# Notebook: a nanobody against a bacterial lipoprotein

The target was a bacterial lipoprotein; the sequence used may be only one domain of it. The binder was a nanobody, a single antibody domain, numbered here sequentially along the chain shown.

Target sequence: MKKLFLLLLTAFIFIGCSSDDDTIYDFIGTWSGTYEGSDKGDFNFVVASDGKLTGTMHSTVKDENYVITGNVTDTGDLTGVIGTPSDGDFHGTLTREDKKGTGGWTNSVPTPTRAGTWTGAKNKQ

Starting nanobody: QVQLQESGGGLVQAGGSLRLSCAASGSISSDYVVTWYRQAPGKQREWVATMVDSGKKYYASSVEGRFTLSRDNAKNTVYLQMNSLKPEDTAVYYCNLRQGRTSYWGQGTQVTVSS

Backbone model:
Amino acid sequence: MKKLFLLLLTAFIFIGCSSDDDTIYDFIGTWSGTYEGSDKGDFNFVVASDGKLTGTMHSTVKDENYVITGNVTDTGDLTGVIGTPSDGDFHGTLTREDKKGTGGWTNSVPTPTRAGTWTGAKNKQ
Amino acid sequence: QVQLQESGGGLVQAGGSLRLSCAASGSISSDYVVTWYRQAPGKQREWVATMVDSGKKYYASSVEGRFTLSRDNAKNTVYLQMNSLKPEDTAVYYCNLRQGRTSYWGQGTQVTVSS
């Protein structure tokens, strides 16, 4: 009983420093853009309120779609994968002030492994 | 099986230069990608630069124009030349080698840029 009370007091002490919880709000929503390199196309993803990212890349060269999943932090750091972790990576930075994003990607399915950059922006609404 | 050894990190003053090396040993395929990442204290790992097997190179916007990838195929080594270093470049730098669907990591090398 006393140990549970102490844990609750510790949790309440840290609530006062939770201003960072409000900063993920600026990234929540739909984002879209283009990618280029050894493949090219467009993408879109949704950032949920818990920072989880889901989306799709479309190759205009291969006429194929790839699933993107990942996470965005309250500082705008994006860490994700294309397909499974062994298939590829989708990573970068989202900027709160201009609502833009940039980064890199790799995709090993199918071979040969492709790589490049992406740029995007937060969609309206 | 591939093993990676990073080297070339250290302490340098702002405006200075360092060259990082990523040396690979083992069976290296012709379809590979080498990526440099960095991680500063309290931050998530950040993409820095990527070189594909063909020799094409891609850079994060934060380092473009200051960092340059190169390689020595005889030594199975990729280099990251870092010029005009800033305190914001302070991080542990990691080399990643991807061969198809298999990924290998080095242990990292510390870069510290003092003002």

The site posed a mixed chemical problem. Its strands carried acidic residues (Asp77, Asp87, Asp89) beside His91, several threonines and a run of small residues, Ala115 to Thr117. Its loops added Ser86 and a proline-rich stretch from Ser108 to Thr113. A binder had to answer negative charge in one place and fit closely against small, fairly flat surfaces in another.

The starting nanobody divided that work. In CDR3, Arg98 and Arg101 paired with target Asp89 and Asp87. In CDR1, Asp31 and Val33 met the threonine-proline loop. Tyr58 in CDR2 lay over target Gly37 and Ala115 to Thr117, while framework residues Tyr37, Gln44 and Trp47 covered the strands around His91. Neither the structures nor the binding outcomes below were measured: models generated the interfaces, and binding was predicted by scoring them.

## 1. R101D

Arg101, in CDR3 of the nanobody, hydrogen-bonded to and packed against target Ser86 and formed a salt bridge with target Asp87. This mutation replaced its positive charge with a negative one. Predicted binding was far weaker, and the starting design was kept. The model gave no reliable placement for the mutant, so its contacts could not be read. Repulsion between Asp101 and the target's acidic residues is a likely reason.

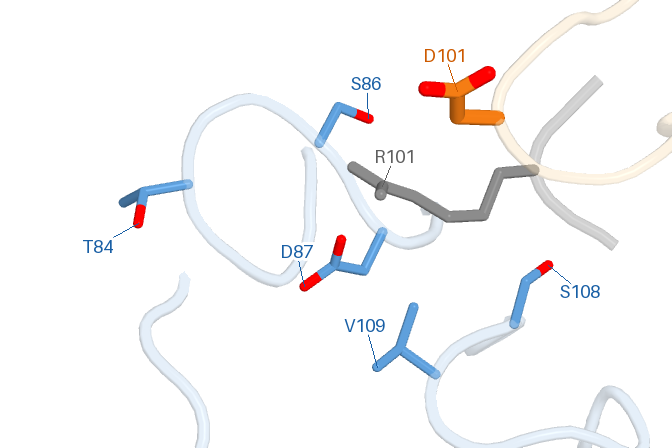
R101D, with the old side chain in gray, the new one in orange and target residues Ser86, Asp87 and Val109 among those in blue. These views use one predicted model apiece and draw its polar contacts as dashes; some don't hold up in repeat predictions, and the text doesn't count them.

## 2. V52I

Val52, in CDR2, only grazed target Ala115. The mutation kept the side chain greasy but made it slightly larger. The mutant was a better predicted binder and became the best design so far. Ile52 still met Ala115 lightly and now reached target Ser38 as well. The extra nonpolar surface may have helped, though such slight contacts make this a tentative reading.

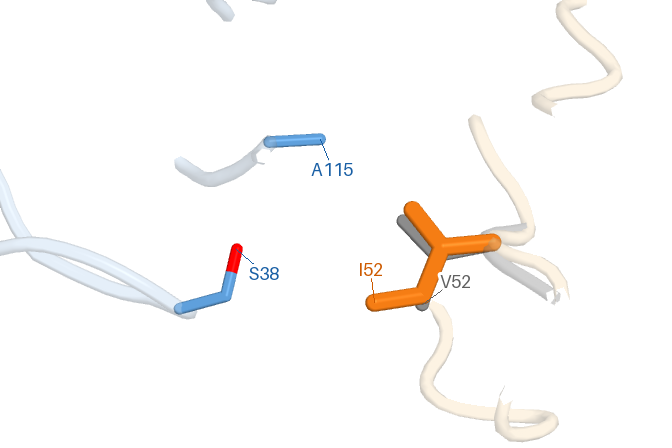
V52I beside target residues Ser38 and Ala115.

## 3. K56S

Lys56, also in CDR2, had no lasting contact with the target. The mutation exchanged a long, charged side chain for a short, polar one. It was computed to be highly favorable and was carried forward with V52I. Ser56 touched nothing either; the changes lay elsewhere. The nanobody's Tyr37 gained a hydrogen bond to target His91, and Tyr58 one to the backbone of Ala115, while Gly100 and Arg101 each lost one, to Ser108 and Ser86. These mixed shifts do not fully explain so large a gain.

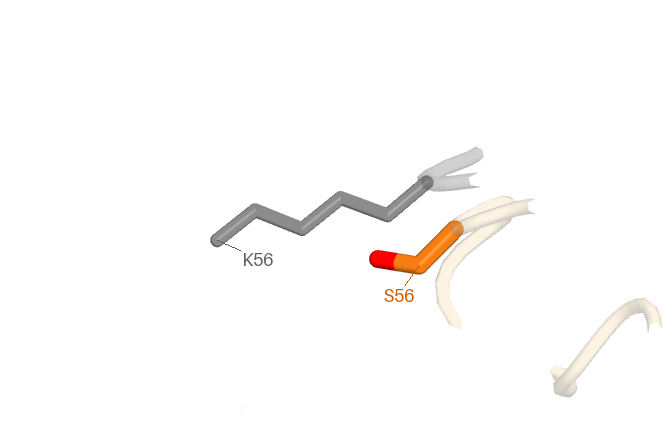
K56S, with no target residue close enough to be drawn.

## 4. R98Y

Arg98, in CDR3, formed a salt bridge with target Asp89, hydrogen-bonded to the side chain and backbone of Ser86, and packed on Gly88. Tyrosine offered an aromatic ring and a hydroxyl but no positive charge. The mutant underperformed badly in silico and was set aside. No dependable pose emerged, so any new contacts remain unknown. Losing the charge that answered Asp89 probably mattered.

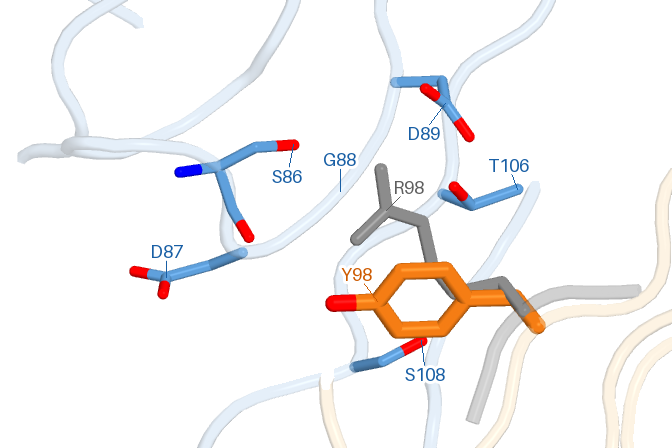
R98Y laid onto the earlier design's pose, near target residues Ser86, Gly88 and Asp89.

## 5. R101E

In the best design so far, Arg101 still held its salt bridge with target Asp87. Glutamate is longer than the aspartate tried here before, but carries the same negative charge. The mutation was predicted to weaken binding greatly, and Arg101 stayed. Glu101 sat close to Asp87, placing two negative charges together where opposite charges had met. That repulsion fits the poor result with either acid.

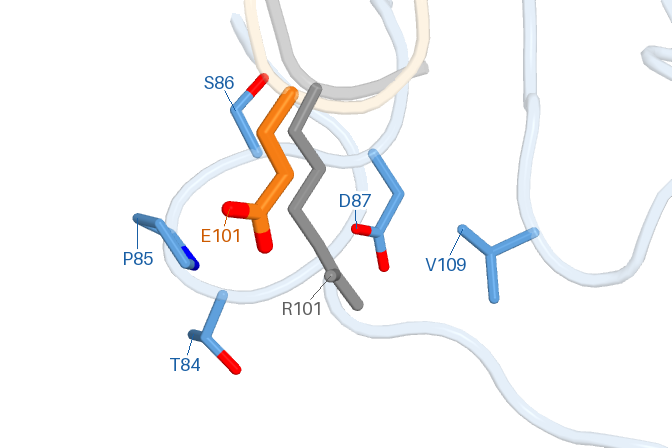
R101E near target residues Ser86, Asp87 and Val109.

## 6. D31F

Asp31, in CDR1, packed on target Thr111, Pro112 and Thr113, and hydrogen-bonded to both the side chain and backbone of Thr113. Phenylalanine brought a large aromatic ring without a charge or hydrogen-bonding group. The mutant was a much poorer predicted binder and was dropped. The pose shifted, and Phe31 made no lasting contact. Tyr37 lost its contacts with target His91, and the nanobody's Glu46 came near Asp77, another acid. Loss of the polar anchor at Thr113 is a plausible cause.

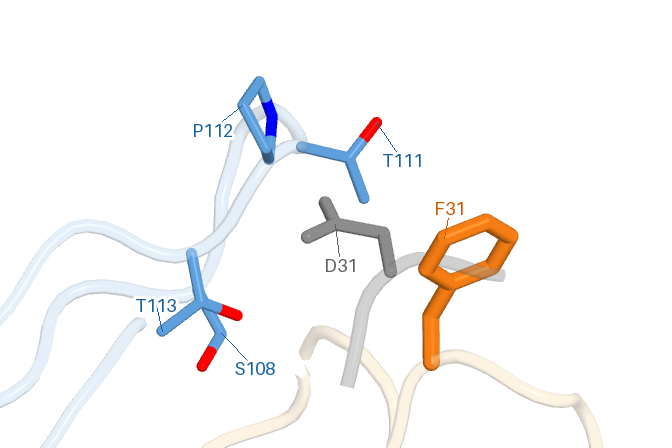
D31F near target residues Thr111, Pro112 and Thr113.

## 7. T102G

Thr102, in CDR3, made no lasting contact with the target. Glycine removed its side chain altogether. Predicted binding was stronger, so T102G joined V52I and K56S in the best design so far. Gly102 itself still touched nothing, but neighboring Gly100 now formed backbone hydrogen bonds with target Ser108, and Tyr37 gained one to Asp89. Glycine's flexibility may have let the loop settle more closely, although the contacts cannot prove it.

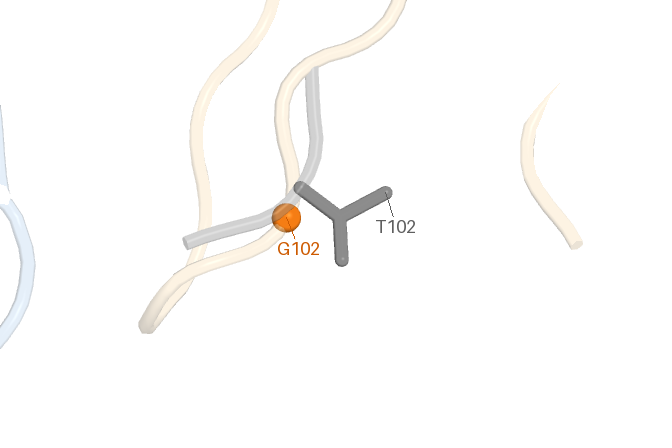
T102G, with no target residue close enough to be drawn.

## 8. G100S

Gly100, in CDR3, met target Ser108 through backbone hydrogen bonds, including a backbone-to-backbone one. Serine added a small polar side chain. This was computed to be strongly unfavorable, and glycine was retained. Ser100 only brushed Ser108, Thr111 and Thr113, and the backbone bonds were gone. Elsewhere, Asp31 no longer packed on Thr113 and Tyr37 lost its hydrogen bond to His91. Even a small side chain may have been too bulky for this close approach.

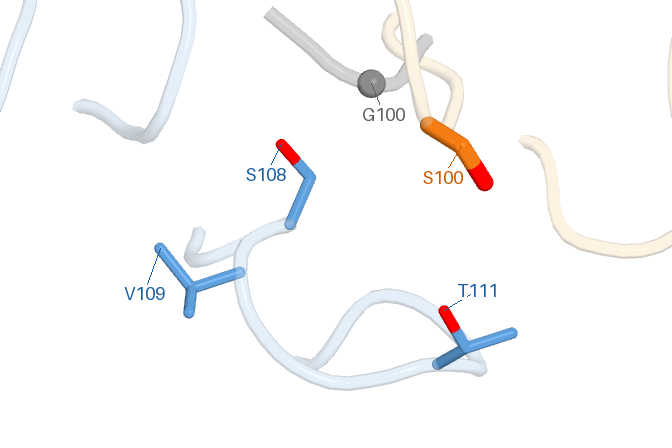
G100S near target residues Ser108, Val109 and Thr111.

## 9. Y58Q

Tyr58, in CDR2, packed across target Gly37, Ala115, Gly116 and Thr117, and hydrogen-bonded to the backbone of Ser38 and Ala115. Glutamine kept a polar group but gave up the ring. Predicted binding hardly changed, and the best design so far stood. In a shifted pose, Gln58 hydrogen-bonded to His91 and the backbone of Gly116. Tyr37 moved from His91 to Thr79, and Gln44 left Thr73. The new polar contacts may have made up for the lost packing.

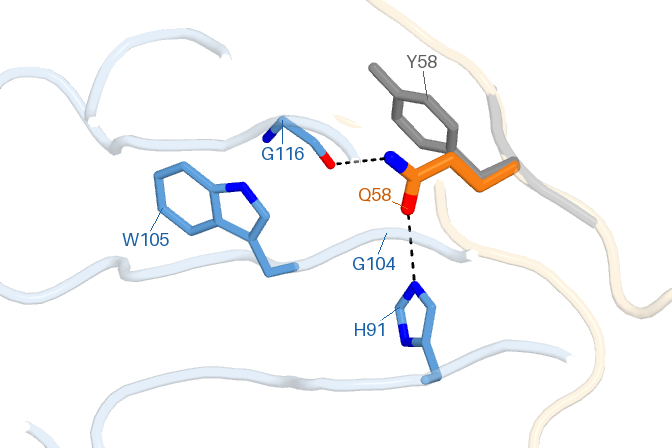
Y58Q in its new pose, with the old binder laid onto it, near target residues His91, Trp105 and Gly116.

## 10. R98Y, with Gly102 present

The same mutation was now made beside Gly102. Arg98 again paired with target Asp89, hydrogen-bonded to Ser86 and packed on Gly88 and Asp89. The mutant was once more a far poorer predicted binder, and arginine remained. As before, no trustworthy placement resulted. The T102G background had not made tyrosine acceptable, consistent with a need for positive charge near Asp89.

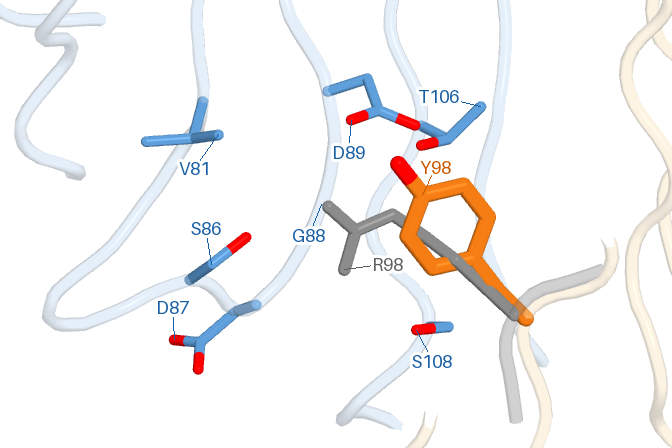
R98Y laid onto the earlier design's pose, near target residues Ser86, Asp87 and Asp89.

## 11. G100R

Gly100 still held its backbone hydrogen bonds with target Ser108. Arginine introduced a long, positively charged side chain. In silico the mutant fell far behind, and the best design so far was unchanged. Arg100 gained a hydrogen bond to Thr111, but the backbone bonds to Ser108 disappeared. Arg101 also lost its salt bridge with Asp87, and Tyr37 its bond to His91. As with serine, a side chain here seemed to cost more than its new contacts returned.

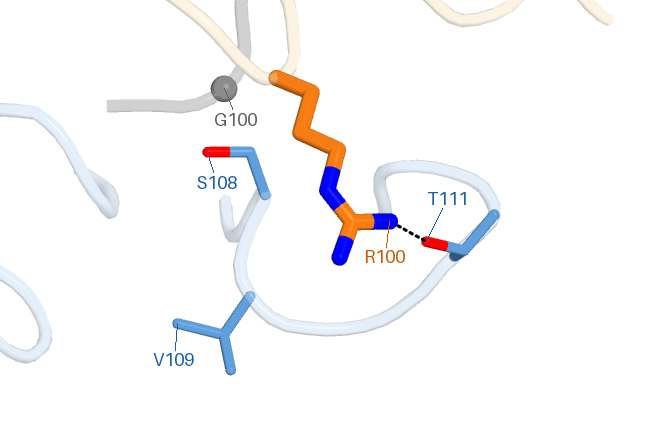
G100R near target residues Ser108, Val109 and Thr111.

## 12. D31P

Asp31 continued to pack on target Pro112 and Thr113 and to hydrogen-bond with Thr113. Proline offered a compact, rigid ring with no charge. The mutation was predicted to weaken binding greatly, and Asp31 was kept. Pro31 packed on Ser108 instead. Ile52 and Asp53 of the nanobody picked up contacts with Thr113, but Gly100 lost its backbone-to-backbone bond with Ser108. Like phenylalanine, proline could not replace aspartate's polar contacts.

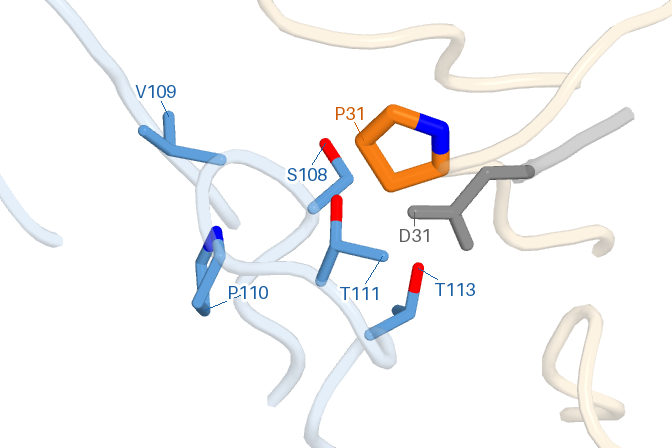
D31P in its new pose, with the old binder laid onto it, near target residues Ser108, Thr111 and Thr113.

## 13. T50N

Thr50, in CDR2, lightly touched target Thr106 and Ala115. Asparagine was slightly larger and carried an amide. The mutant was predicted to bind about as well as the best design so far, which was left as it was. Asn50 packed on Thr106 and hydrogen-bonded to the backbone of Trp105, while the nanobody's Trp47 stopped packing on His91. The gain and loss may have roughly cancelled.

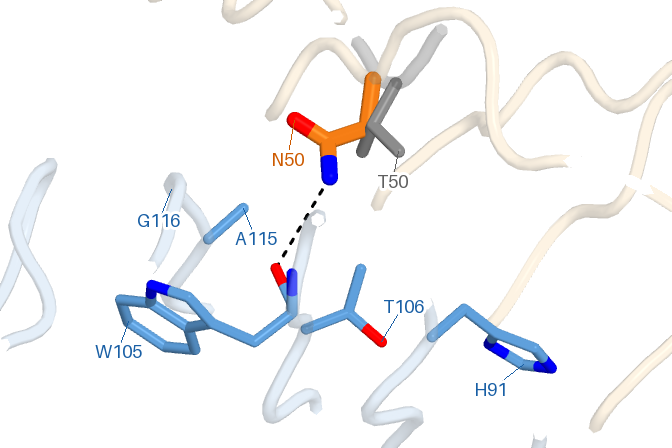
T50N near target residues His91, Trp105 and Thr106.

## 14. Y32F

Tyr32, in CDR1, made only slight contact with target Thr113. Phenylalanine kept the ring and removed the hydroxyl. Binding was computed to be essentially unchanged, and tyrosine stayed. Phe32 touched Thr113 just as lightly, though Ile52 no longer packed on Ala115. The hydroxyl evidently contributed little to the prediction.

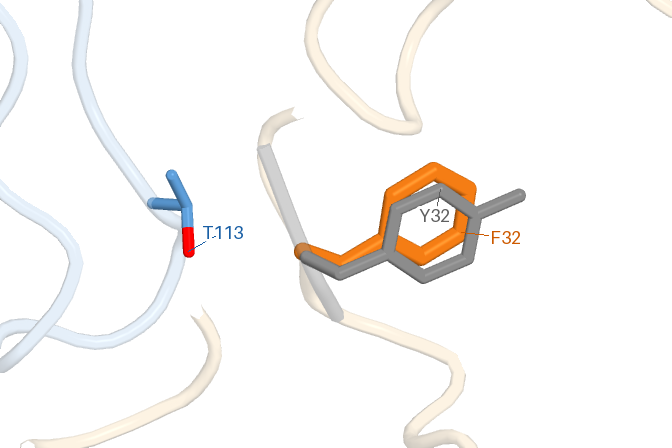
Y32F beside target residue Thr113.

## 15. N96F

Asn96, in CDR3, skimmed target Asp89. Phenylalanine replaced a modest polar side chain with a bulky aromatic one. The mutant was a far poorer predicted binder, and asparagine was retained. Phe96 packed on Asp89, and Gln44 gained contacts with Thr93 and the backbone of Thr75 and Leu94. Meanwhile, Asp31 lost its hydrogen bonds to Thr113 and its packing on Pro112. A greasy ring suits a charged aspartate poorly, and its bulk may also have disturbed the fit.

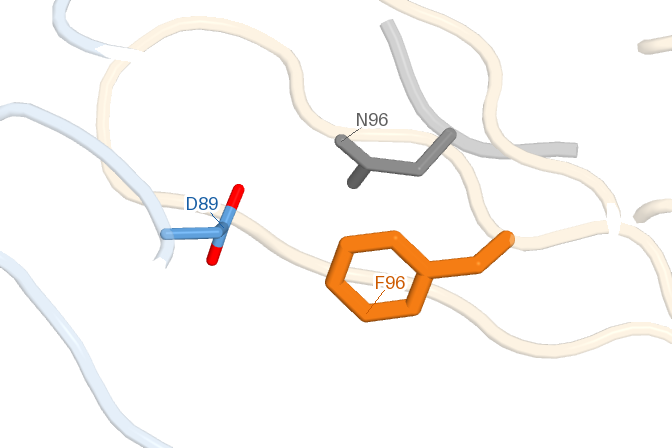
N96F beside target residue Asp89.

## 16. Y58W

Tyr58 still spanned target Gly37 and Ala115 to Thr117, with hydrogen bonds to the backbone of Ser38 and Ala115. Tryptophan was larger but also aromatic. The prediction showed no meaningful change, so Tyr58 stayed. Trp58 packed over the same surface and Ser38 too, but without those hydrogen bonds; Ile52 also left Ala115. Broad aromatic packing probably offset the lost polar contacts.

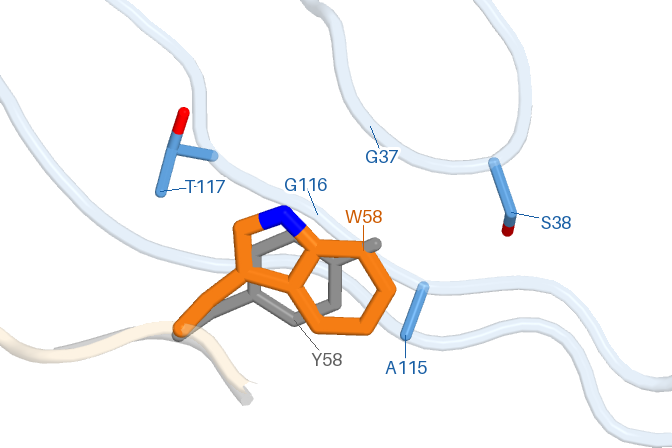
Y58W near target residues Gly37, Ser38, Ala115 and Thr117.

## 17. Y58V

The last mutation at Tyr58 replaced that same packing and hydrogen bonding with valine, which is small, nonpolar and without a ring. Predicted binding was far weaker, and tyrosine was kept. The pose shifted, leaving Val58 packed on target Gly103, while Asp31 lost its contacts with Pro112 and its hydrogen bonds to Thr113. Valine offered neither tyrosine's reach nor a polar group to compensate.

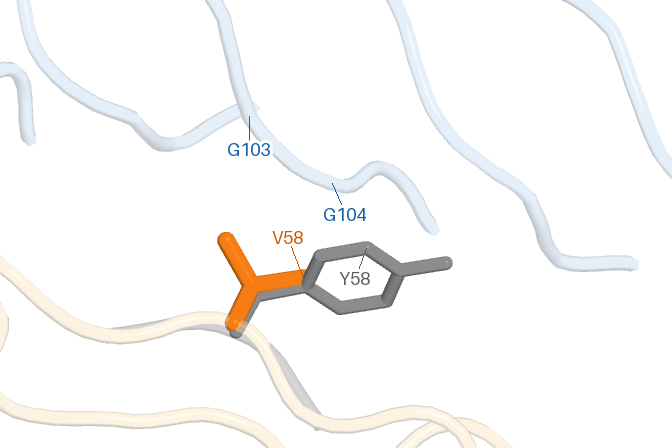
Y58V in its new pose, with the old binder laid onto it, near target residues Gly103 and Gly104.

## The final design

The overall best was the starting nanobody with V52I, K56S and T102G. It was predicted to bind far better than the start, with a confidently modelled interface.

Final nanobody: QVQLQESGGGLVQAGGSLRLSCAASGSISSDYVVTWYRQAPGKQREWVATMIDSGSKYYASSVEGRFTLSRDNAKNTVYLQMNSLKPEDTAVYYCNLRQGRGSYWGQGTQVTVSS

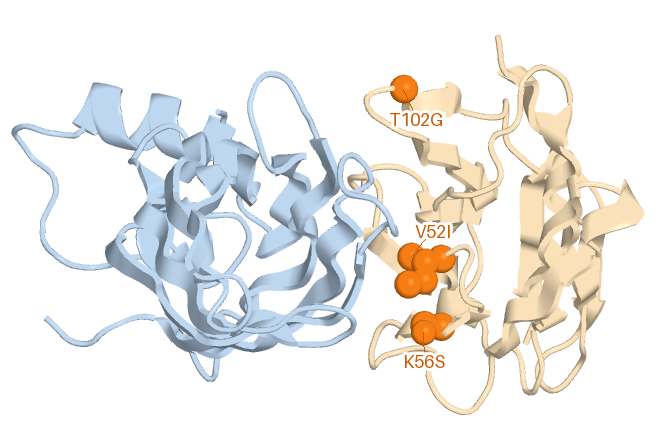
The whole final complex, with the target in pale blue, the nanobody in pale orange and the side chains that differ from the start as orange spheres.

## What this target wants from a binder

The predictions favored positive charge opposite the target's acidic strand. Arg98 faced Asp89 and Arg101 faced Asp87; tyrosine failed at the first position, and both acids failed at the second. Other positively charged side chains were not tested. Nearby, a bulky greasy residue at position 96 was also best avoided.

At the threonine-proline loop, the predictions favored a small polar side chain at position 31, able to hydrogen-bond with Thr113. Asp31 filled that role; phenylalanine and proline did not. Position 100 favored glycine, whose backbone could meet Ser108, over either side chain tried.

Over Gly37 and Ala115 to Thr117, position 58 favored a side chain with reach. Tyrosine, tryptophan and glutamine were predicted to perform similarly, but valine was much poorer. Position 52 favored isoleucine's slightly larger greasy surface over valine's, while positions 32 and 50 tolerated the conservative changes tried.

Residues that touch nothing still deserve attention. Serine at 56 and glycine at 102 were each favored in single-mutation comparisons, yet their benefit could be linked only to contacts elsewhere, and the cause remains uncertain. For a new binder, the predictions favor keeping the two arginines, Asp31 and Gly100 in place, then adjusting the quieter positions around them.